A surface that mixes aliphatic side chains, charged groups and strand backbone poses an awkward chemical problem: a binder must cover hydrocarbon without depriving polar atoms of partners. The site considered here, on a DUF538 domain-containing protein from flowering plants (Mesangiospermae), is such a surface, and the binder is a nanobody. All structures and binding outcomes below are computational predictions, and none has been measured.

The target sequence is: MSQQVIANHRENAEVYTDPVVCKQKSLELLKEINMPNGLLPLEDIVEVGRNPETGFVWLKQNKAKEHKFKKIGKLVWYDTEVTAFVEDRRMKKLTGVKSKEILIWVTLSDITISDPESKKISFGTPTGLSRSFPVSAFEEEEEEEKEEKEEEKK

The starting nanobody, which is the initial working design, is: DVQLVESGGGSVQAGGSLRLSCAASGKTSNIFAMGWFRQAPGKEREGVAAGSTFEPSTYYADSVKGRFTVSLDNAENTVYLQMNSLKPEDTALYYCAANSLPPGSTDYFETTVYWGQGTQVTVSS

Co-folded model of the target and the binder:
Amino acid sequence: MSQQVIANHRENAEVYTDPVVCKQKSLELLKEINMPNGLLPLEDIVEVGRNPETGFVWLKQNKAKEHKFKKIGKLVWYDTEVTAFVEDRRMKKLTGVKSKEILIWVTLSDITISDPESKKISFGTPTGLSRSFPVSAFEEEEEEEKEEKEEEKK
Amino acid sequence: DVQLVESGGGSVQAGGSLRLSCAASGKTSNIFAMGWFRQAPGKEREGVAAGSTFEPSTYYADSVKGRFTVSLDNAENTVYLQMNSLKPEDTALYYCAANSLPPGSTDYFETTVYWGQGTQVTVSS
């Protein structure tokens, strides 16, 4: 299913396959669309693609990952292929992402920051249910800043 | 805002069956998941089974897969747990739980989980 959509948008896309570059490009994407840098905590990313004409993006990883956002106590599952159409402060038709509610995984299809001054990020389902969380729950410090701070203290 | 009432517990011999029910009342329109937890004396509470009110998503603990079936009746705001092939290890107080969104707004980021009082299931060997 996602392979066909990726194939349809691959022409004229920027595609990267080096793992270090893939991680960097995923972070650059989030910054460019004004999303928190910890929103896609994927590891072992083997491919990142972006079609600038359509806004379609995809991220491939070797194996699916569960991630706990400790500030809000939520588990989120990321499949081996995560895709979306991106706009400023929005990911639409999201695939490959689910959140855990009580004991079940619920499919997420939309991530939106409607008002950047509110500091809230919303996650929606295909059926229109949505939940909002503080943007800060999905932010991480840069690795280089942590290393510089530790060296200065020594 | 949501009250949960469990029923259907009781005593049964190993190999037997029981059906638990949990009816939700109050502000139930924003419930998106319902499920069952259990706690045996001296043990931690554990998740047993759960389902979604809006998609065919279910969860079962490994210890109950193939023996227990969760089902939801959205018109009645009721979740059921069909328990077959019961074992003495299934003996516990079974709690119903519901996860609900805040009424009228998506600006809340706190998880709201409502719990029932529990219904006892006892399986004799």
């Amino acid at each position: 299913m996602s392979q066909q959509v990726i194939a349809n948008h691959r022409e004229n896309a920027e595609v990267y396959t080096d793992p270090v570059v893939c991680k960097q490009k995923s972070l650059e994407l989030l910054k460019e669309i004004n999303m928190p840098n910890g929103l896609l905590p994927l590891e072992d990313i083997v491919e990142v693609g972006r079609n600038p004409e359509t806004g379609f993006v995809w991220l491939k990883q070797n194996k699916a990952k569960e991630h706990k956002f400790k500030k809000i106590g939520k588990l989120v599952w990321y499949d081996t292929e995560v895709t979306a159409f991106v706009e400023d402060r929005r990911m639409k038709k999201l695939t490959g992402v689910k959140s855990k509610e009580i004991l079940i995984w619920v499919t997420l299809s939309d991530i939106t920051i409607s008002d950047p001054e509110s500091k809230k990020i919303s996650f929606g389902t295909p059926t229109g249910l949505s939940r909002s969380f503080p943007v800060s729950a999905f932010e991480e410090e840069e690795e280089e800043e942590k290393e510089e701070k530790e060296e200065e203290k020594k | 805002d949501v009250q949960l009432v469990e029923s259907g517990g009781g005593s049964v011999q190993a190999g037997g069956s029981l059906r638990l029910s949990c009816a939700a009342s109050g502000k139930t329109s924003n419930i998106f998941a319902m499920g069952w937890f259990r706690q045996a004396p001296g043990k931690e509470r554990e998740g047993v089974a759960a389902g979604s009110t809006f998609e065919p998503s279910t969860y079962y603990a490994d210890s109950v897969k193939g023996r227990f079936t969760v089902s939801l009746d959205n018109a009645e705001n009721t979740v059921y747990l069909q328990m077959n092939s019961l074992k003495p290890e299934d003996t516990a107080l079974y709690y119903c739980a519901a996860n609900s969104l805040p009424p009228g707004s998506t600006d809340y980021f706190e998880t709201t989980v409502y719990w029932g009082q529990g219904t006892q299931v006892t399986v004799s060997s």

Residues are numbered sequentially along each chain, without an antibody numbering scheme.

The variant A33Y+F109I, which alters CDR1 and CDR3, is predicted to leave binding about the same. Y33 keeps the alanine's contacts with target I102 and I104 and adds L103. I109 gives up the phenylalanine's packing against target F133 and P134, although binder Y108 now meets F133. Gains and losses may cancel, and neither substitution is kept.

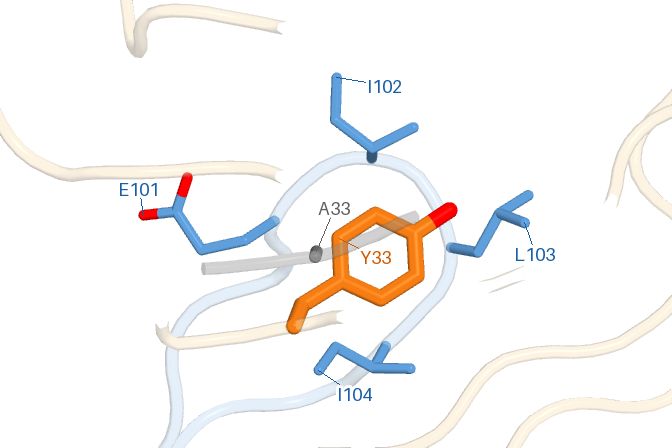
A33Y is shown near target E101, I102, L103 and I104, with the old side chain gray, the new one orange and target residues blue. In every panel, a dashed line is a polar contact in that particular model; some don't hold up in repeat predictions, and the text doesn't count them.

F32L, in CDR1, is predicted to strengthen binding. Leucine lies against target E101, L129 and R131, just as phenylalanine does, so the contacts do not explain the gain, though a smaller nonpolar side chain may fit more easily. L32 enters the working design.

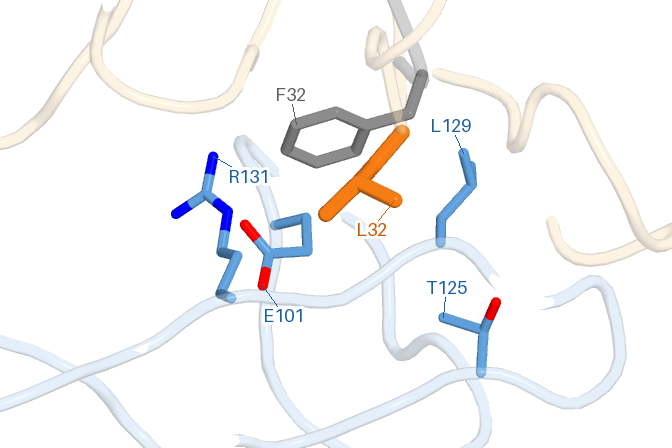
F32L is shown with target E101, T125, L129 and R131.

In CDR3, N99E is predicted to weaken binding greatly. The asparagine hydrogen-bonds to target E101 and R131 and rests against I102, whereas the variant cannot be placed reliably on the target. Glutamate lacks the amide's donor and would bring a negative charge near E101, a plausible source of repulsion. N99 stays.

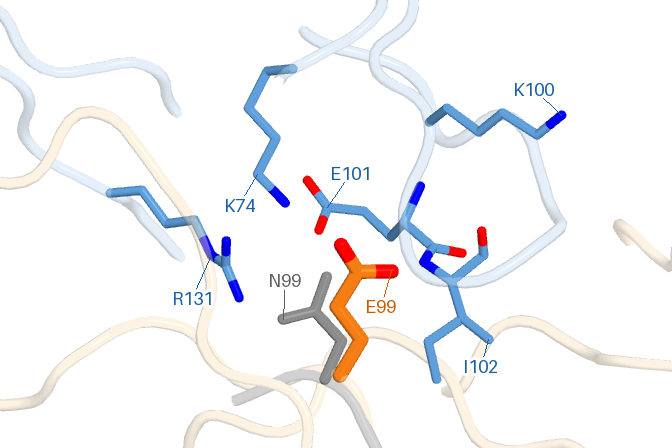
N99E is overlaid on the earlier pose, beside target E101, I102 and R131.

For L32E+N99Y, the prediction is much weaker binding, and the pair is discarded. No dependable complex emerges once the leucine's packing and the asparagine's hydrogen bonds, both involving target E101 and R131, are disturbed together. This variant alone cannot apportion the loss.

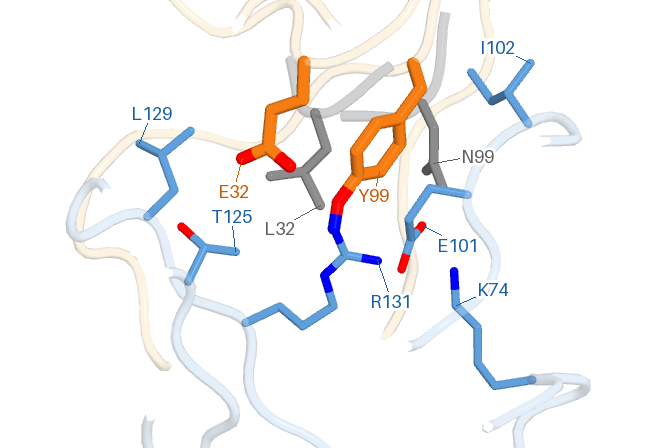
L32E+N99Y is shown with target E101, I102, L129 and R131.

T106I, in CDR3, makes no appreciable difference to predicted binding. The threonine only grazes target K120, and isoleucine finds no lasting partner, so the added hydrocarbon apparently has nothing to cover. The threonine is retained.

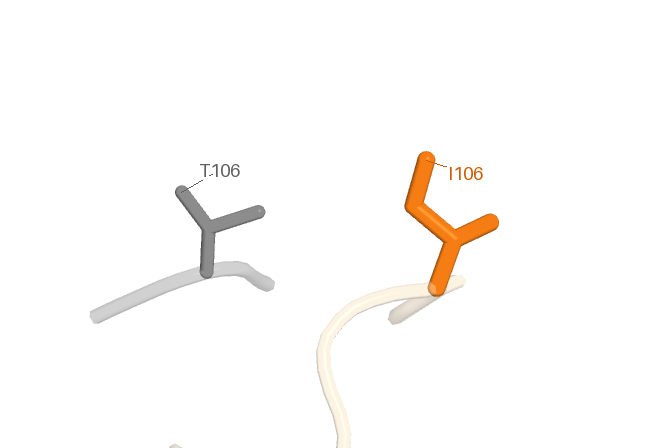
T106I is shown with the old binder overlaid on the new pose and no target residue near enough to draw.

The CDR3 substitution T112W is predicted to weaken binding sharply and is set aside. T112 has no persistent contact with the target, and the variant has no credible bound arrangement, so contacts offer no explanation. The bulky indole might disturb the conformation of the loop.

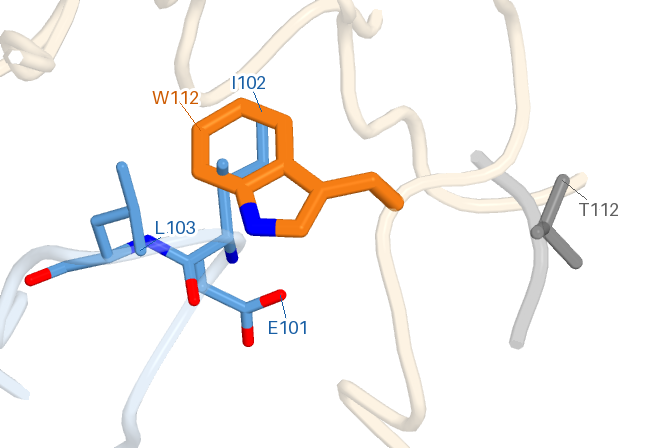
T112W is overlaid on the earlier pose, near target E101, I102 and L103.

With E55L, in CDR2, binding is predicted to weaken severely. The glutamate hydrogen-bonds to both the backbone and the side chain of target T107. A leucine side chain can do neither, which may be why the variant has no well-defined pose. E55 remains.

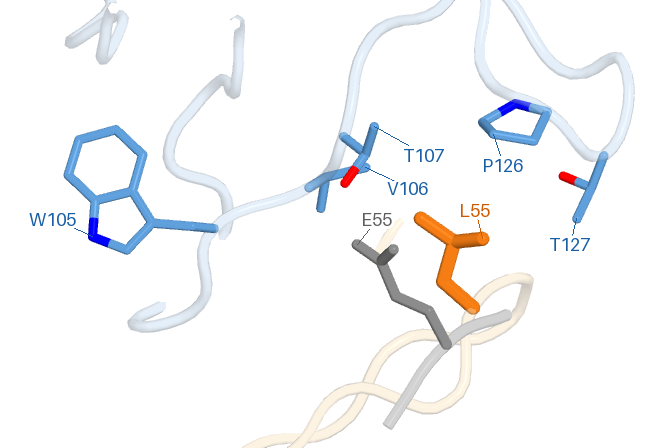
E55L is shown with target W105, V106 and T107.

F54H+N99Q, spanning CDR2 and CDR3, is predicted to weaken binding markedly and is dropped. Binder F54 covers target V106, T125, P126 and T127, while N99 bonds to target E101 and R131; the variant's placement is uncertain. Histidine is more polar than phenylalanine, and glutamine holds its amide farther out than asparagine, so either or both could be responsible.

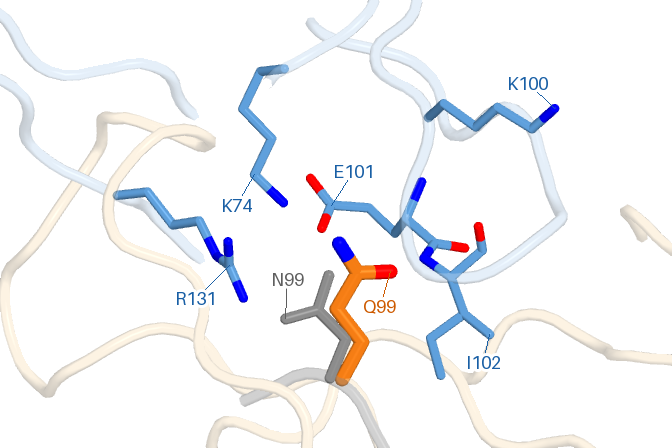
N99Q is overlaid on the earlier pose, with target K74, E101, I102 and R131.

Weaker binding is predicted for the CDR2 substitution S57D. The serine's hydrogen bond to the backbone of target W105 gives way to a salt bridge with target K98. The ion pair seems a poor exchange, perhaps because a carboxylate is costly to desolvate, and the serine is kept.

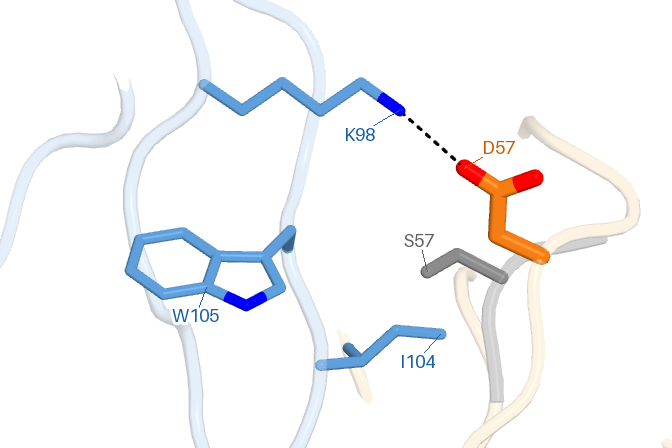
S57D is shown with target K98, I104 and W105.

Nearby in CDR2, S52R is predicted to weaken binding greatly. The serine just brushes target I104 and V106, and with arginine no convincing complex is obtained. A long, charged side chain probably fits badly beside these aliphatic residues. The working design is unchanged.

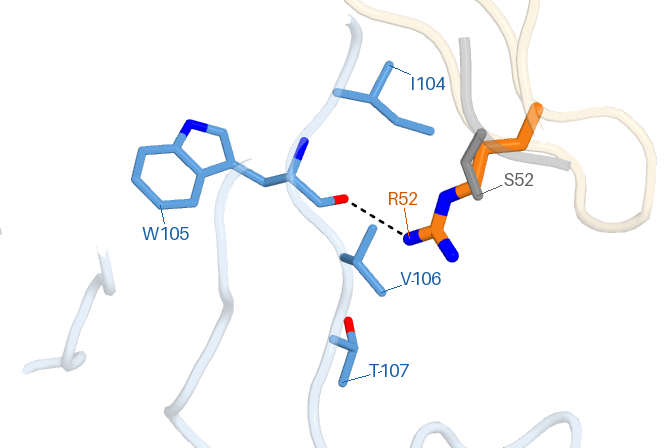
S52R is shown beside target I104, W105, V106 and T107.

N99G leaves predicted binding essentially level and is not adopted. Glycine loses the hydrogen bonds to target E101 and R131 and only skims E101 and I102. Binder L32 parts from target R131 and framework F37 from target I102, while binder V113 gains contact with I102. The asparagine's hydrogen bonds thus appear dispensable, suggesting that N99E suffers from what it adds.

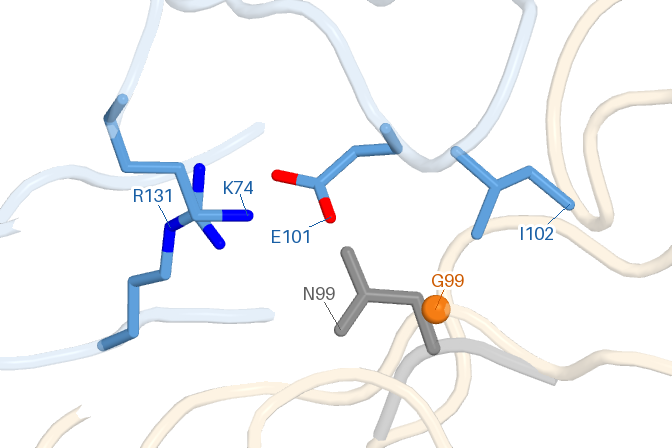
N99G is shown with target K74, E101, I102 and R131.

S57Y is expected to weaken binding substantially and is rejected. The serine bonds to the backbone of target W105, whereas the tyrosine variant yields no trustworthy pose. Taken with S57D, this suggests that close approach to the strand suits a small, neutral side chain.

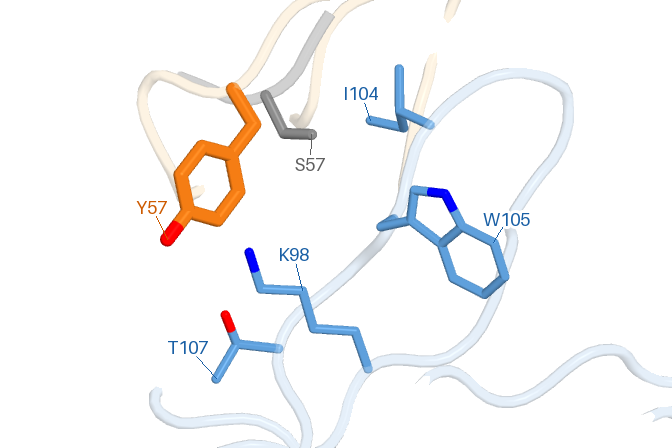
S57Y is shown with target K98, I104, W105 and T107.

For F54R, a large weakening of binding is predicted. The phenyl ring that covers target V106, T125, P126 and T127 is removed, and no reliable arrangement results. Arginine's charged head is presumably ill matched to this uncharged patch, and F54 is retained.

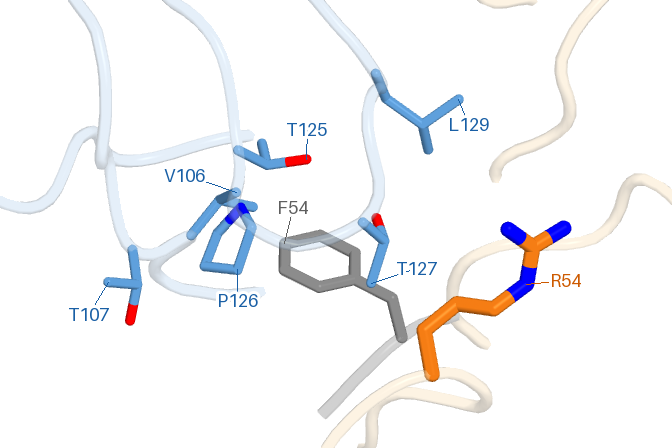
F54R is shown with target V106, T125, P126 and T127.

N99Y on its own is predicted to strengthen binding and joins the working design. Tyrosine trades the hydrogen bonds to target E101 and R131 for packing against I102 and L103, and the nanobody shifts. Binder L101 now meets target L129, binder V113 meets target I102, and binder T111 hydrogen-bonds to target E101. In CDR1, L32 loses target L129 and R131, and A33 loses target E101. Covering the aliphatic loop with a ring plausibly outweighs these losses. The result also points to L32E as the likely liability in the earlier pair, perhaps through repulsion from target E101.

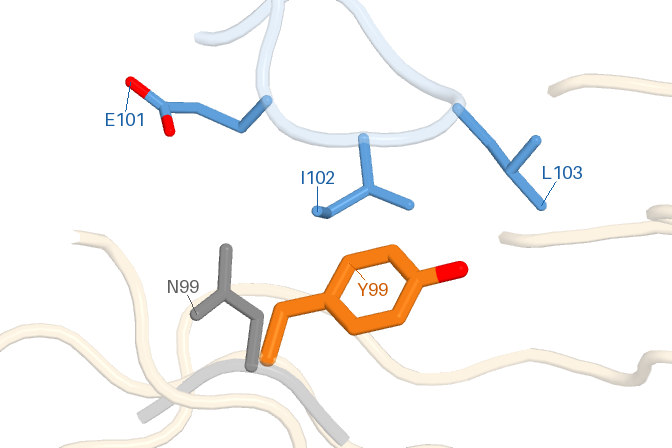
N99Y is shown with target E101, I102 and L103, the old binder overlaid on the new pose.

With T106S, binding is predicted to strengthen, and the serine is carried forward. Threonine lightly touches target S132, and serine is similarly marginal against K120 and S132, which hardly explains the gain. Elsewhere, binder F109 gains contact with target I72 and binder T111 with target I102, so removing the methyl group may let CDR3 settle differently.

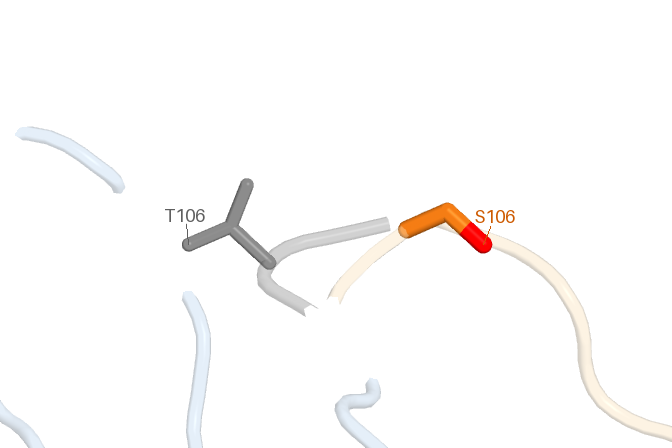
T106S is shown with the old binder overlaid on the new pose and no target residue within drawing range.

The CDR3 pair L101Y+F109G is predicted to strengthen binding and is adopted. Where binder L101 rests against target R131, Y101 lies across E101, T125, L129, S130 and R131 and hydrogen-bonds to E101. G109 surrenders the phenylalanine's packing with target I72, F133 and P134 and its backbone hydrogen bond to K74, merely grazing R131. Binder Y108, however, takes over target F133 and P134. Tyrosine's ring and hydroxyl seem well suited to a mixed surface, and glycine may help the loop rearrange, but their contributions cannot be separated.

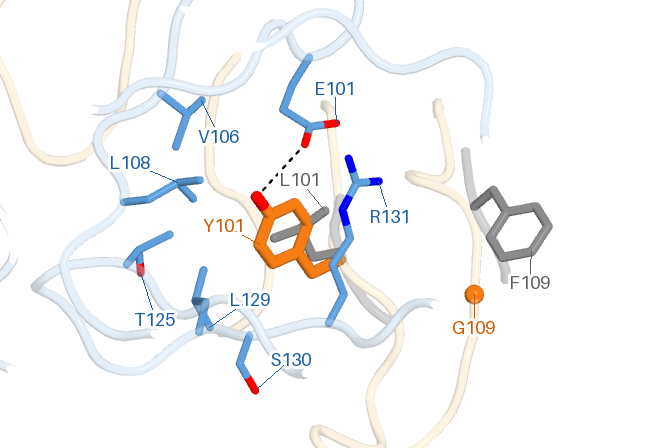
L101Y+F109G is shown with target E101, T125, L129, S130 and R131.

The best design overall therefore carries F32L+N99Y+L101Y+T106S+F109G. Its interface is modelled with confidence, and it is predicted to bind far more strongly than the starting nanobody.

Its sequence is: DVQLVESGGGSVQAGGSLRLSCAASGKTSNILAMGWFRQAPGKEREGVAAGSTFEPSTYYADSVKGRFTVSLDNAENTVYLQMNSLKPEDTALYYCAAYSYPPGSSDYGETTVYWGQGTQVTVSS

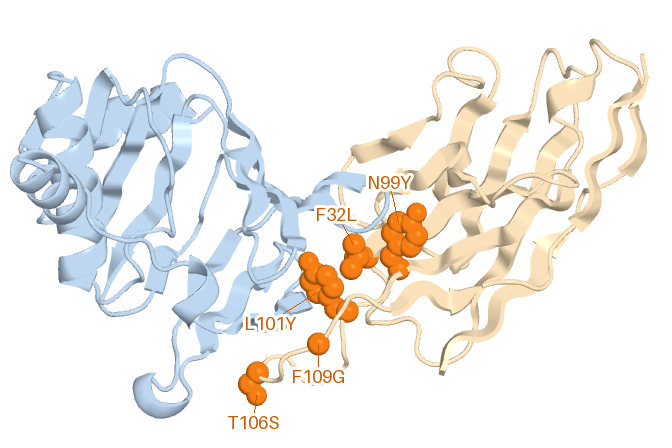
The whole final complex is shown with the target pale blue, the binder pale orange and the side chains that differ from the start as orange spheres.

The predictions favor a binder that covers the target's aliphatic I102, L103 and I104, here with Y99 supported by A33, F37, A50, Y59 and V113. In CDR2, they favor an uncharged, hydrophobic ring at 54, a hydrogen-bond acceptor such as glutamate at 55 for target T107, and a small hydroxyl side chain at 57 for the backbone of target W105. Leucine is preferred to phenylalanine at binder position 32, and serine to threonine at 106, whose backbone bonds to target S132 in the final model. The target's charged E101 and R131 are met by neutral hydrogen-bonding partners, binder Y101 and T111, while binder Y108, beside a glycine at 109, covers target F133 and P134. The predictions argue against acidic residues at binder positions 57 and 99, and probably 32, against arginine at 52 or 54, against leucine at 55, and against large aromatic side chains at 57 or 112.